Substitutions in a minibinder against an NmrA-like protein

The target is an NmrA-like domain-containing protein from Actinomycetes.

Target sequence: MPGQLRSGDVVRGPYASAATSPIHPGDFAAAVIACLDAPSHAGQVYDVTGPVSLTHEEQIKLIGEALGRSLSYEELEPAVARKAISPYAPADVLFEDWGAHLDRPAHVTGTIERFIGRPLSTPAAWAADLASRI

Starting binder, the initial reference: MSFRIHVDPRERPADDGERRVAVYPLPRETGRKYERTVRAREEDGELVVVNLEEHFASFADLL

Predicted complex (target, then binder):
């Protein structure tokens, strides 16, 4: 499934209404560094999320806006999507997460903002970063 | 994609000066099977994550 955006404006994938809270790679790196910089984090486990719950369809729309393209999302049958994704990603963990968040908000936490001392990057910034790598 | 960061209480600089944390995707039980090591190295007095691109397998990154 990688490379779809290089070949067309219709994106095919799992569960249009599944939500996740994508994190900007720069914020992820800052969170890792912050966790290493203070001994108080030793032995702790933190959830690291982006700031906003977005459905797959909303994510594709934001990426389209960053690219200057009108992208649309076509939902594949779950078994078809799983087969297409499993060579590239941990499909069982992804499908468990997506299936738990159909038409429901994804987990969002402010924990990492406190550690890095600034707000997380916006969904638009996340989409722009992803678009720049296509 | 959301993650969990686990700072091992035994973590300390390796002989090469590299720092490490465990990261795995949510949900928690299934995600533990896909634990990865994020590596950071001191460069010019600052920690820098050296394998950042390896850790972004979100839905959108599969496009």

All the structures and binding effects described here are predicted by computation, and none has been measured.

Q: What happens when R28P puts a proline in the binder's first helix?

A: The variant outperforms the reference in silico, and R28P is carried forward. Neither side chain makes a steady contact with the target. Nearby, binder L26 gains contact with target D47, while binder A60 loses target W126. Proline restricts the backbone and may help position the preceding loop, but the contacts alone do not explain the gain.

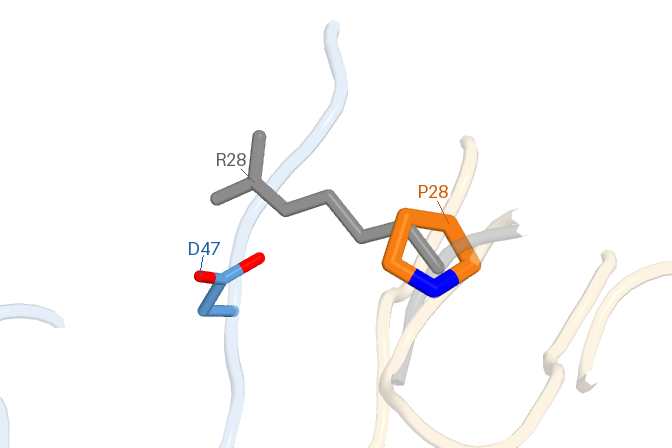
R28P with target D47, showing the old side chain in gray, the new one in orange and the target in blue. The close-ups each come from a single predicted structure, whose polar contacts are dashed; some don't hold up in repeat predictions, and the text doesn't count them.

Q: How does the binder respond to V48Y in its fourth strand?

A: It performs about as well as the reference, which is kept. Valine only grazes target I33, and the much larger tyrosine does the same, so the ring finds no additional surface to cover.

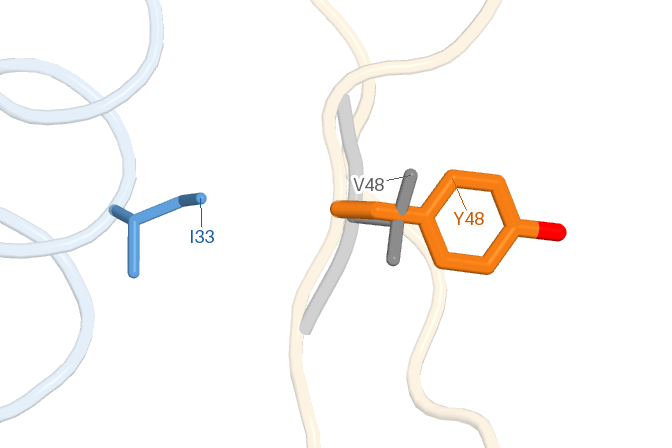
V48Y beside target I33.

Q: What does R10I do in the loop after the binder's first strand?

A: Little changes in silico, and arginine stays. Neither residue holds a contact with the target, which probably explains why trading a charge for a hydrophobic branch matters so little.

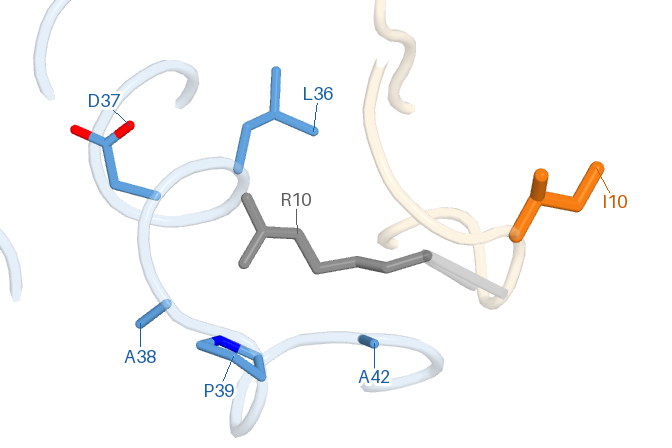
R10I with target L36, D37, A38, P39 and A42.

Q: And if R10A cuts that side chain down to a methyl group?

A: The variant is level with the reference and is set aside. Alanine has no steady partner either, although neighboring binder E11 now touches target L36. Position 10 appears indifferent to these changes in size and charge.

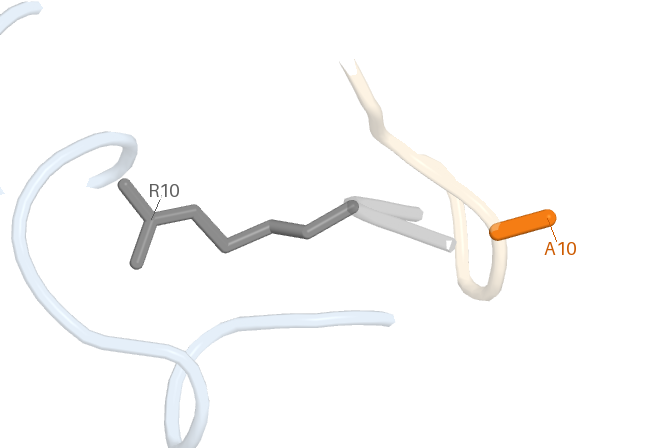
R10A, with the old binder laid onto the new pose and no target residue near enough to draw.

Q: What comes of A60V in the binder's C-terminal tail?

A: The prediction hardly moves, so alanine remains. Alanine rests against target L130, and valine reaches both L130 and W126. A larger nonpolar group suits those neighbors chemically, yet the added contact brings no clear advantage.

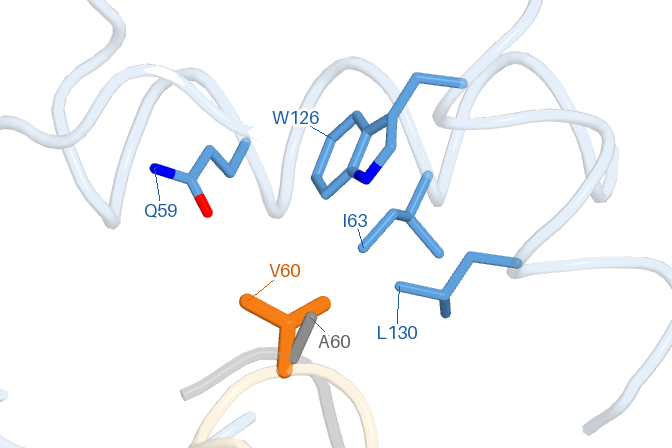
A60V among target Q59, I63, W126 and L130.

Q: How does R4Q, in the binder's first strand, compare?

A: It matches the reference in silico and is not adopted. Arginine lies against target V45 and forms a salt bridge with D47. Glutamine touches both and hydrogen-bonds to D47, which suggests that a neutral polar partner can stand in for the charged one.

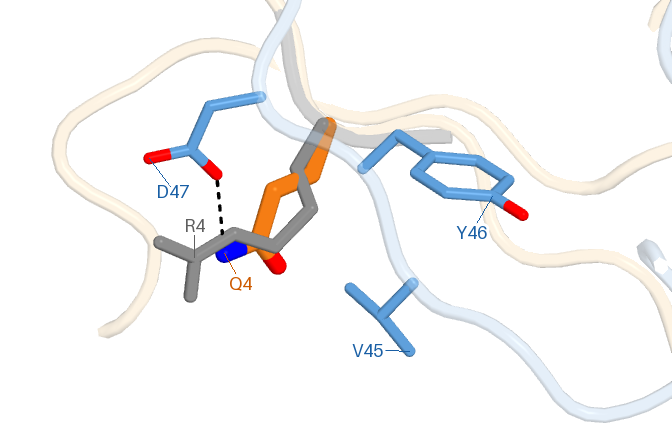
R4Q opposite target V45, Y46 and D47.

Q: What follows from L63N at the binder's C-terminus?

A: There is no clear difference, and the reference stands. Leucine sits among target L5, V11 and I60, with backbone hydrogen bonds to target G3, Q4 and L5. The polar asparagine gives all this up for contact with target M1, and binder F59 loses target P14, H56 and I60. This arrangement of the tail seems to contribute little to predicted binding.

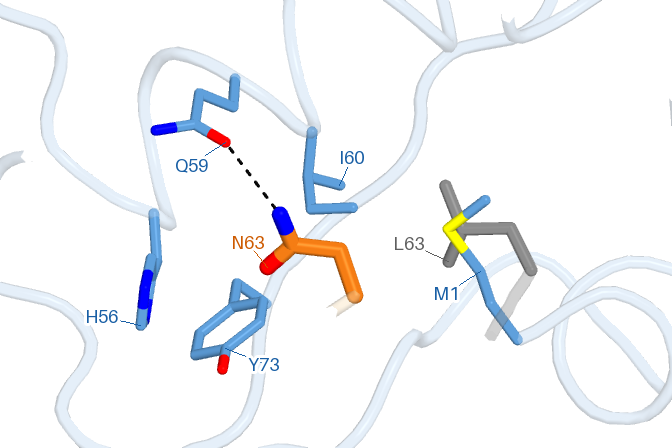
L63N with target M1, H56, Q59, I60 and Y73, the old binder laid onto the new pose.

Q: What about F59L, in the binder's second helix?

A: The variant neither outperforms nor underperforms the reference in silico, so phenylalanine stays. The ring is surrounded by target P14, H56, I60, Y73 and W98, whereas leucine meets L130 instead. A side chain can look well anchored in a model and still prove replaceable.

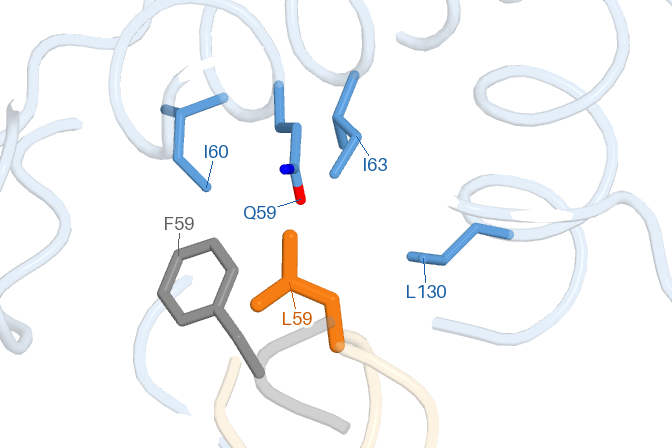
F59L with target Q59, I60, I63 and L130, the old binder superimposed on the new pose.

Q: How does the same binder position take F59I?

A: This is also a tie, and the reference is unchanged. Isoleucine keeps the ring's target partners except Y73. Since it occupies the site that leucine leaves and both fare alike, filling that site from position 59 does not appear decisive.

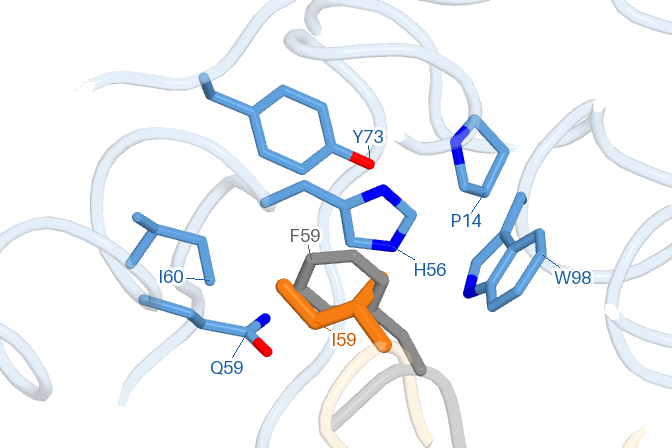
F59I among target P14, H56, I60, Y73 and W98.

Q: What is the effect of I5K in the binder's first strand?

A: It underperforms in silico and is dropped. Isoleucine lies against target V32 and V48 while its backbone hydrogen-bonds to target Y46. With lysine the pose shifts: the side chain meets target F28, and the backbone pairs with target V48. Binder F3 loses target F28, and binder S2 loses its hydrogen bond to target S21. A charge is probably hard to accommodate on this hydrophobic patch, so the strand slips into another register.

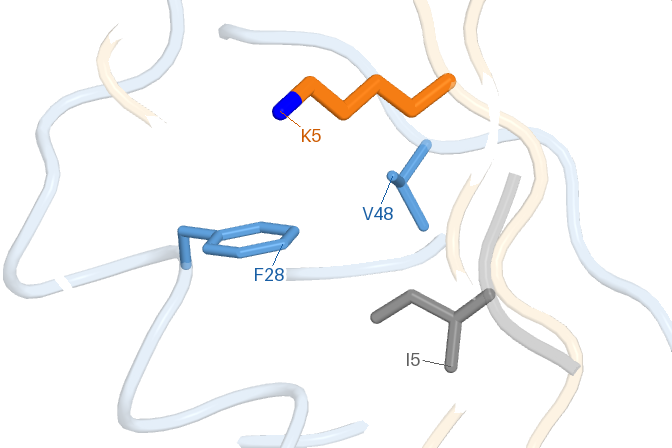
I5K with target F28 and V48, the old binder laid onto the new pose.

Q: Where does S58T, in the second helix, leave the binder?

A: About where it was, so serine is retained. Serine only brushes target L94, and threonine has no steady contact. Its extra methyl group seems to have nothing to rest against.

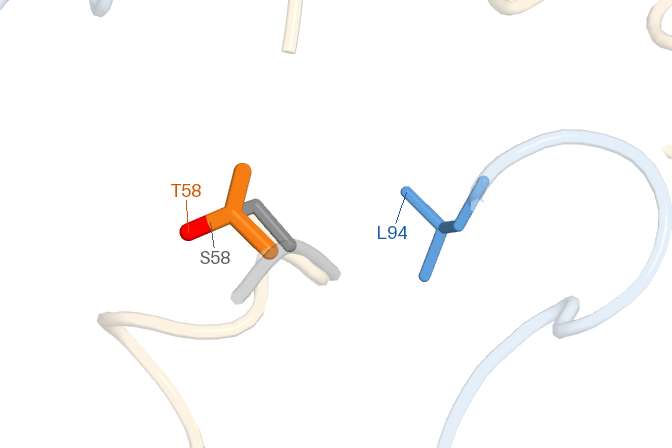
S58T near target L94.

Q: What happens when D61E lengthens an acidic side chain in the binder's tail?

A: The computed result is much the same, and aspartate stays. Aspartate makes only a glancing contact with target P2, and glutamate finds no lasting partner despite its reach. Binder A60 and L63 lose target L130 and V11 respectively, at no evident cost.

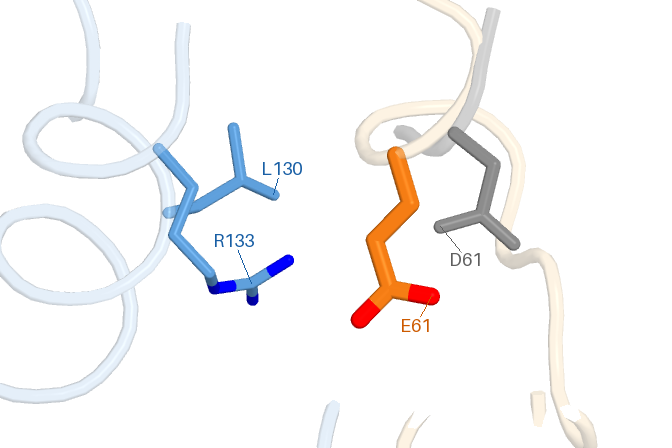
D61E with target L130 and R133.

Q: How does V49K fare in the binder's fourth strand?

A: It underperforms the reference in silico by a wide margin and is discarded. Valine nestles against A29, V32 and I33 on a target helix, while lysine holds no steady contact. Binder L52 also loses target P25 and A29. The likely reason is that this nonpolar face offers nothing to compensate a buried charge, so the neighboring packing suffers too.

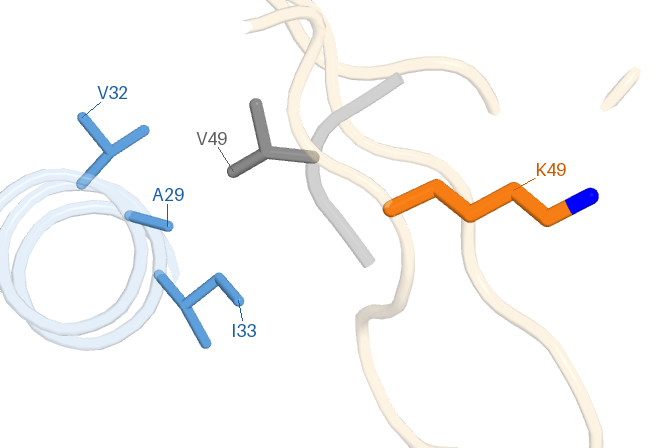
V49K facing target A29, V32 and I33.

Q: Back in the binder's first strand, what does I5M do?

A: It keeps pace with the reference without replacing it. Methionine preserves the backbone bond to target Y46 and the contacts with target V32 and V48, and it also touches C35 and Y46. Taken with I5K, this suggests that nonpolar character matters more here than exact shape.

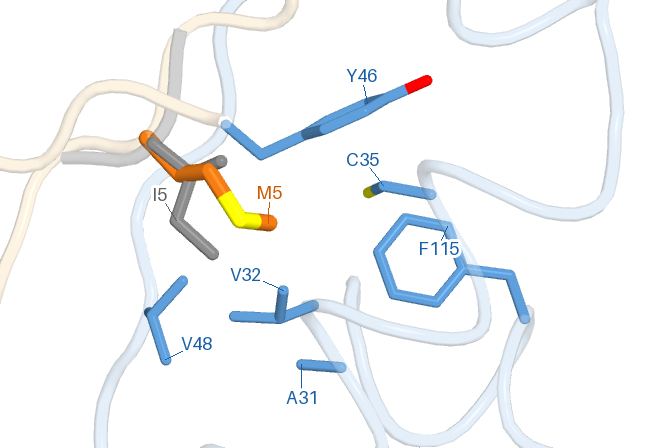
I5M among target A31, V32, C35, Y46, V48 and F115.

Q: What if L52I moves a side-chain branch in the binder's second helix?

A: The two designs are comparable in silico, and leucine remains. Leucine touches target P25, F28 and A29, and isoleucine keeps F28 and A29. Losing P25 seems tolerable while a hydrophobic group still covers the rest of the patch.

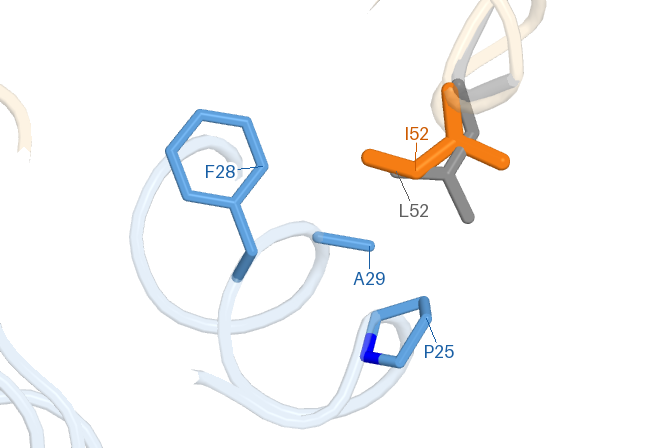
L52I against target P25, F28 and A29.

Q: One turn along that helix, what is the result of F56I?

A: No appreciable change emerges, so the reference holds. Phenylalanine contacts target P25 and F28, and isoleucine has no steady partner. Binder F3 gains target I23, which might compensate, but the contacts do not clearly explain the tolerance.

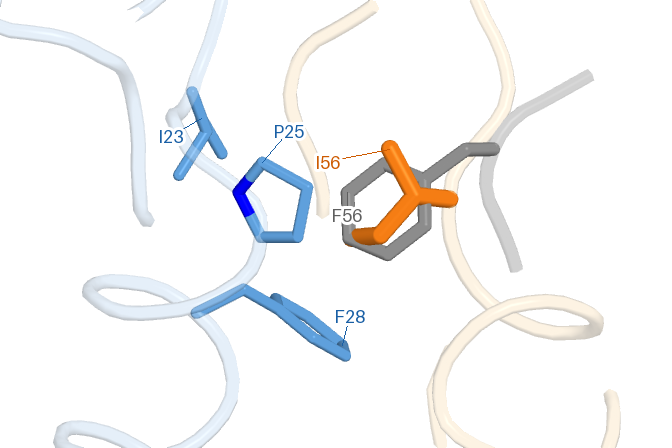
F56I with target I23, P25 and F28.

Q: And H55F, at the adjacent binder position?

A: In silico this variant outperforms the reference and takes its place, so H55F joins R28P. Both histidine and phenylalanine lie against target F28, and the less polar ring is plausibly a better match for that aromatic side chain. The binder's C-terminal end also rearranges: F59 leaves target P14, H56 and I60 for P90, and binder L62 gains target H56. The benefit could come from the ring, the rearrangement or both.

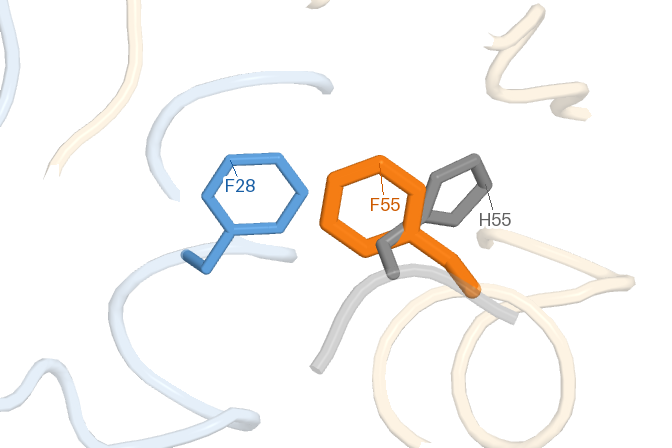
H55F beside target F28.

Q: What does T30I change in the binder's first helix?

A: It runs even with the new reference, and threonine stays. Threonine touches target D92 and V93 and hydrogen-bonds to E96. Isoleucine contacts the same residues without a hydroxyl group, so that hydrogen bond appears dispensable.

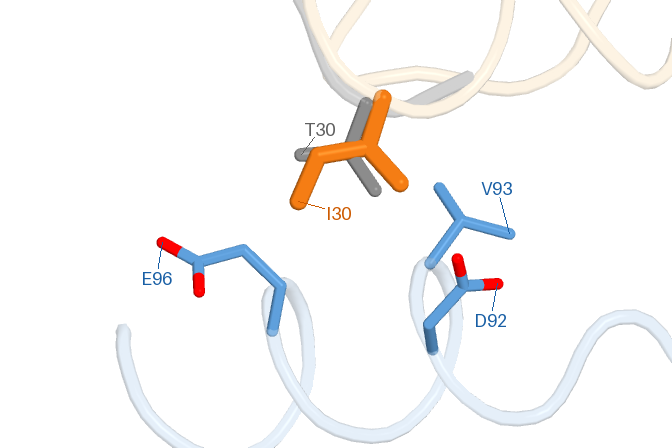
T30I with target D92, V93 and E96.

Q: How does L62F, in the binder's tail, turn out?

A: The variant is on a par with the reference and is not kept. Leucine touches target P14 and H56. Phenylalanine adds target V11, Y73, I85 and W98, along with a backbone hydrogen bond to Q4. Meanwhile binder L63 loses target L5, V11 and I63, so one tail residue may be gaining at its neighbor's expense.

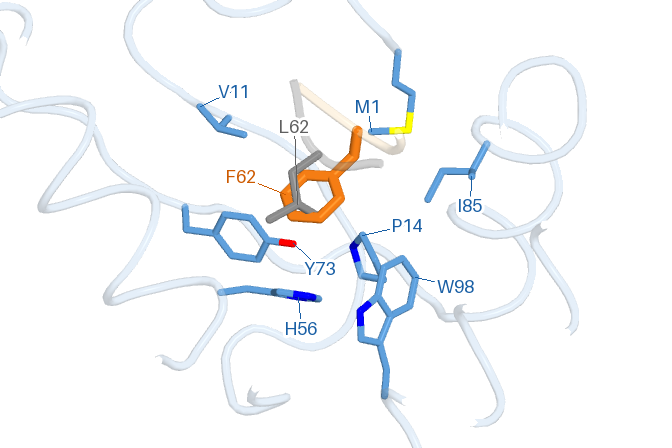
L62F among target V11, P14, H56, Y73, I85 and W98.

The best design overall is R28P/H55F, which far outperforms the starting binder in silico and has a confidently predicted interface.

Final sequence: MSFRIHVDPRERPADDGERRVAVYPLPPETGRKYERTVRAREEDGELVVVNLEEFFASFADLL

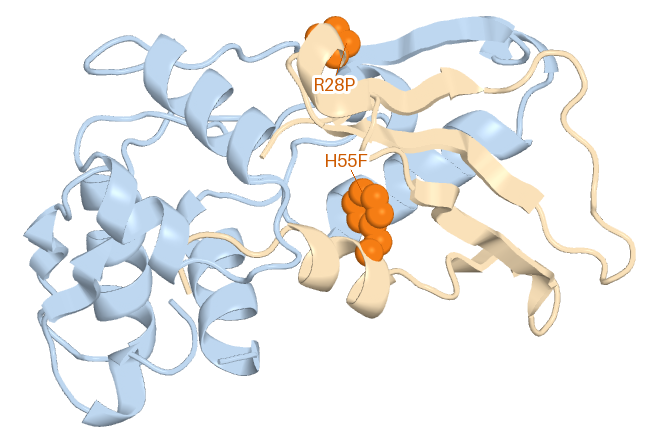
The final complex, with the target in pale blue, the binder in pale orange and the R28P/H55F side chains as orange spheres.

The predictions favor a binder that covers the target's helical face at F28, A29, V32 and I33 with nonpolar side chains and pairs its first strand with the target backbone from G43 to V48. Binder positions 49 and 5 give the clearest evidence. Valine suits 49, and isoleucine or methionine suits 5, while lysine is to be avoided at both, especially 49. In the second helix, phenylalanine is favored over histidine at 55, against target F28, and either leucine or isoleucine serves at 52. Proline is favored at binder position 28, apparently through an indirect effect.

Elsewhere the predictions are permissive. Binder position 4 accepts arginine or glutamine opposite target D47, and position 30 accepts threonine or isoleucine. The substitutions tried at binder positions 10, 48, 56 and 58 through 63 make little difference, even when many contacts change. Modelled binding therefore appears to depend more on keeping the central hydrophobic patch covered and free of charge than on adding contacts at the tail.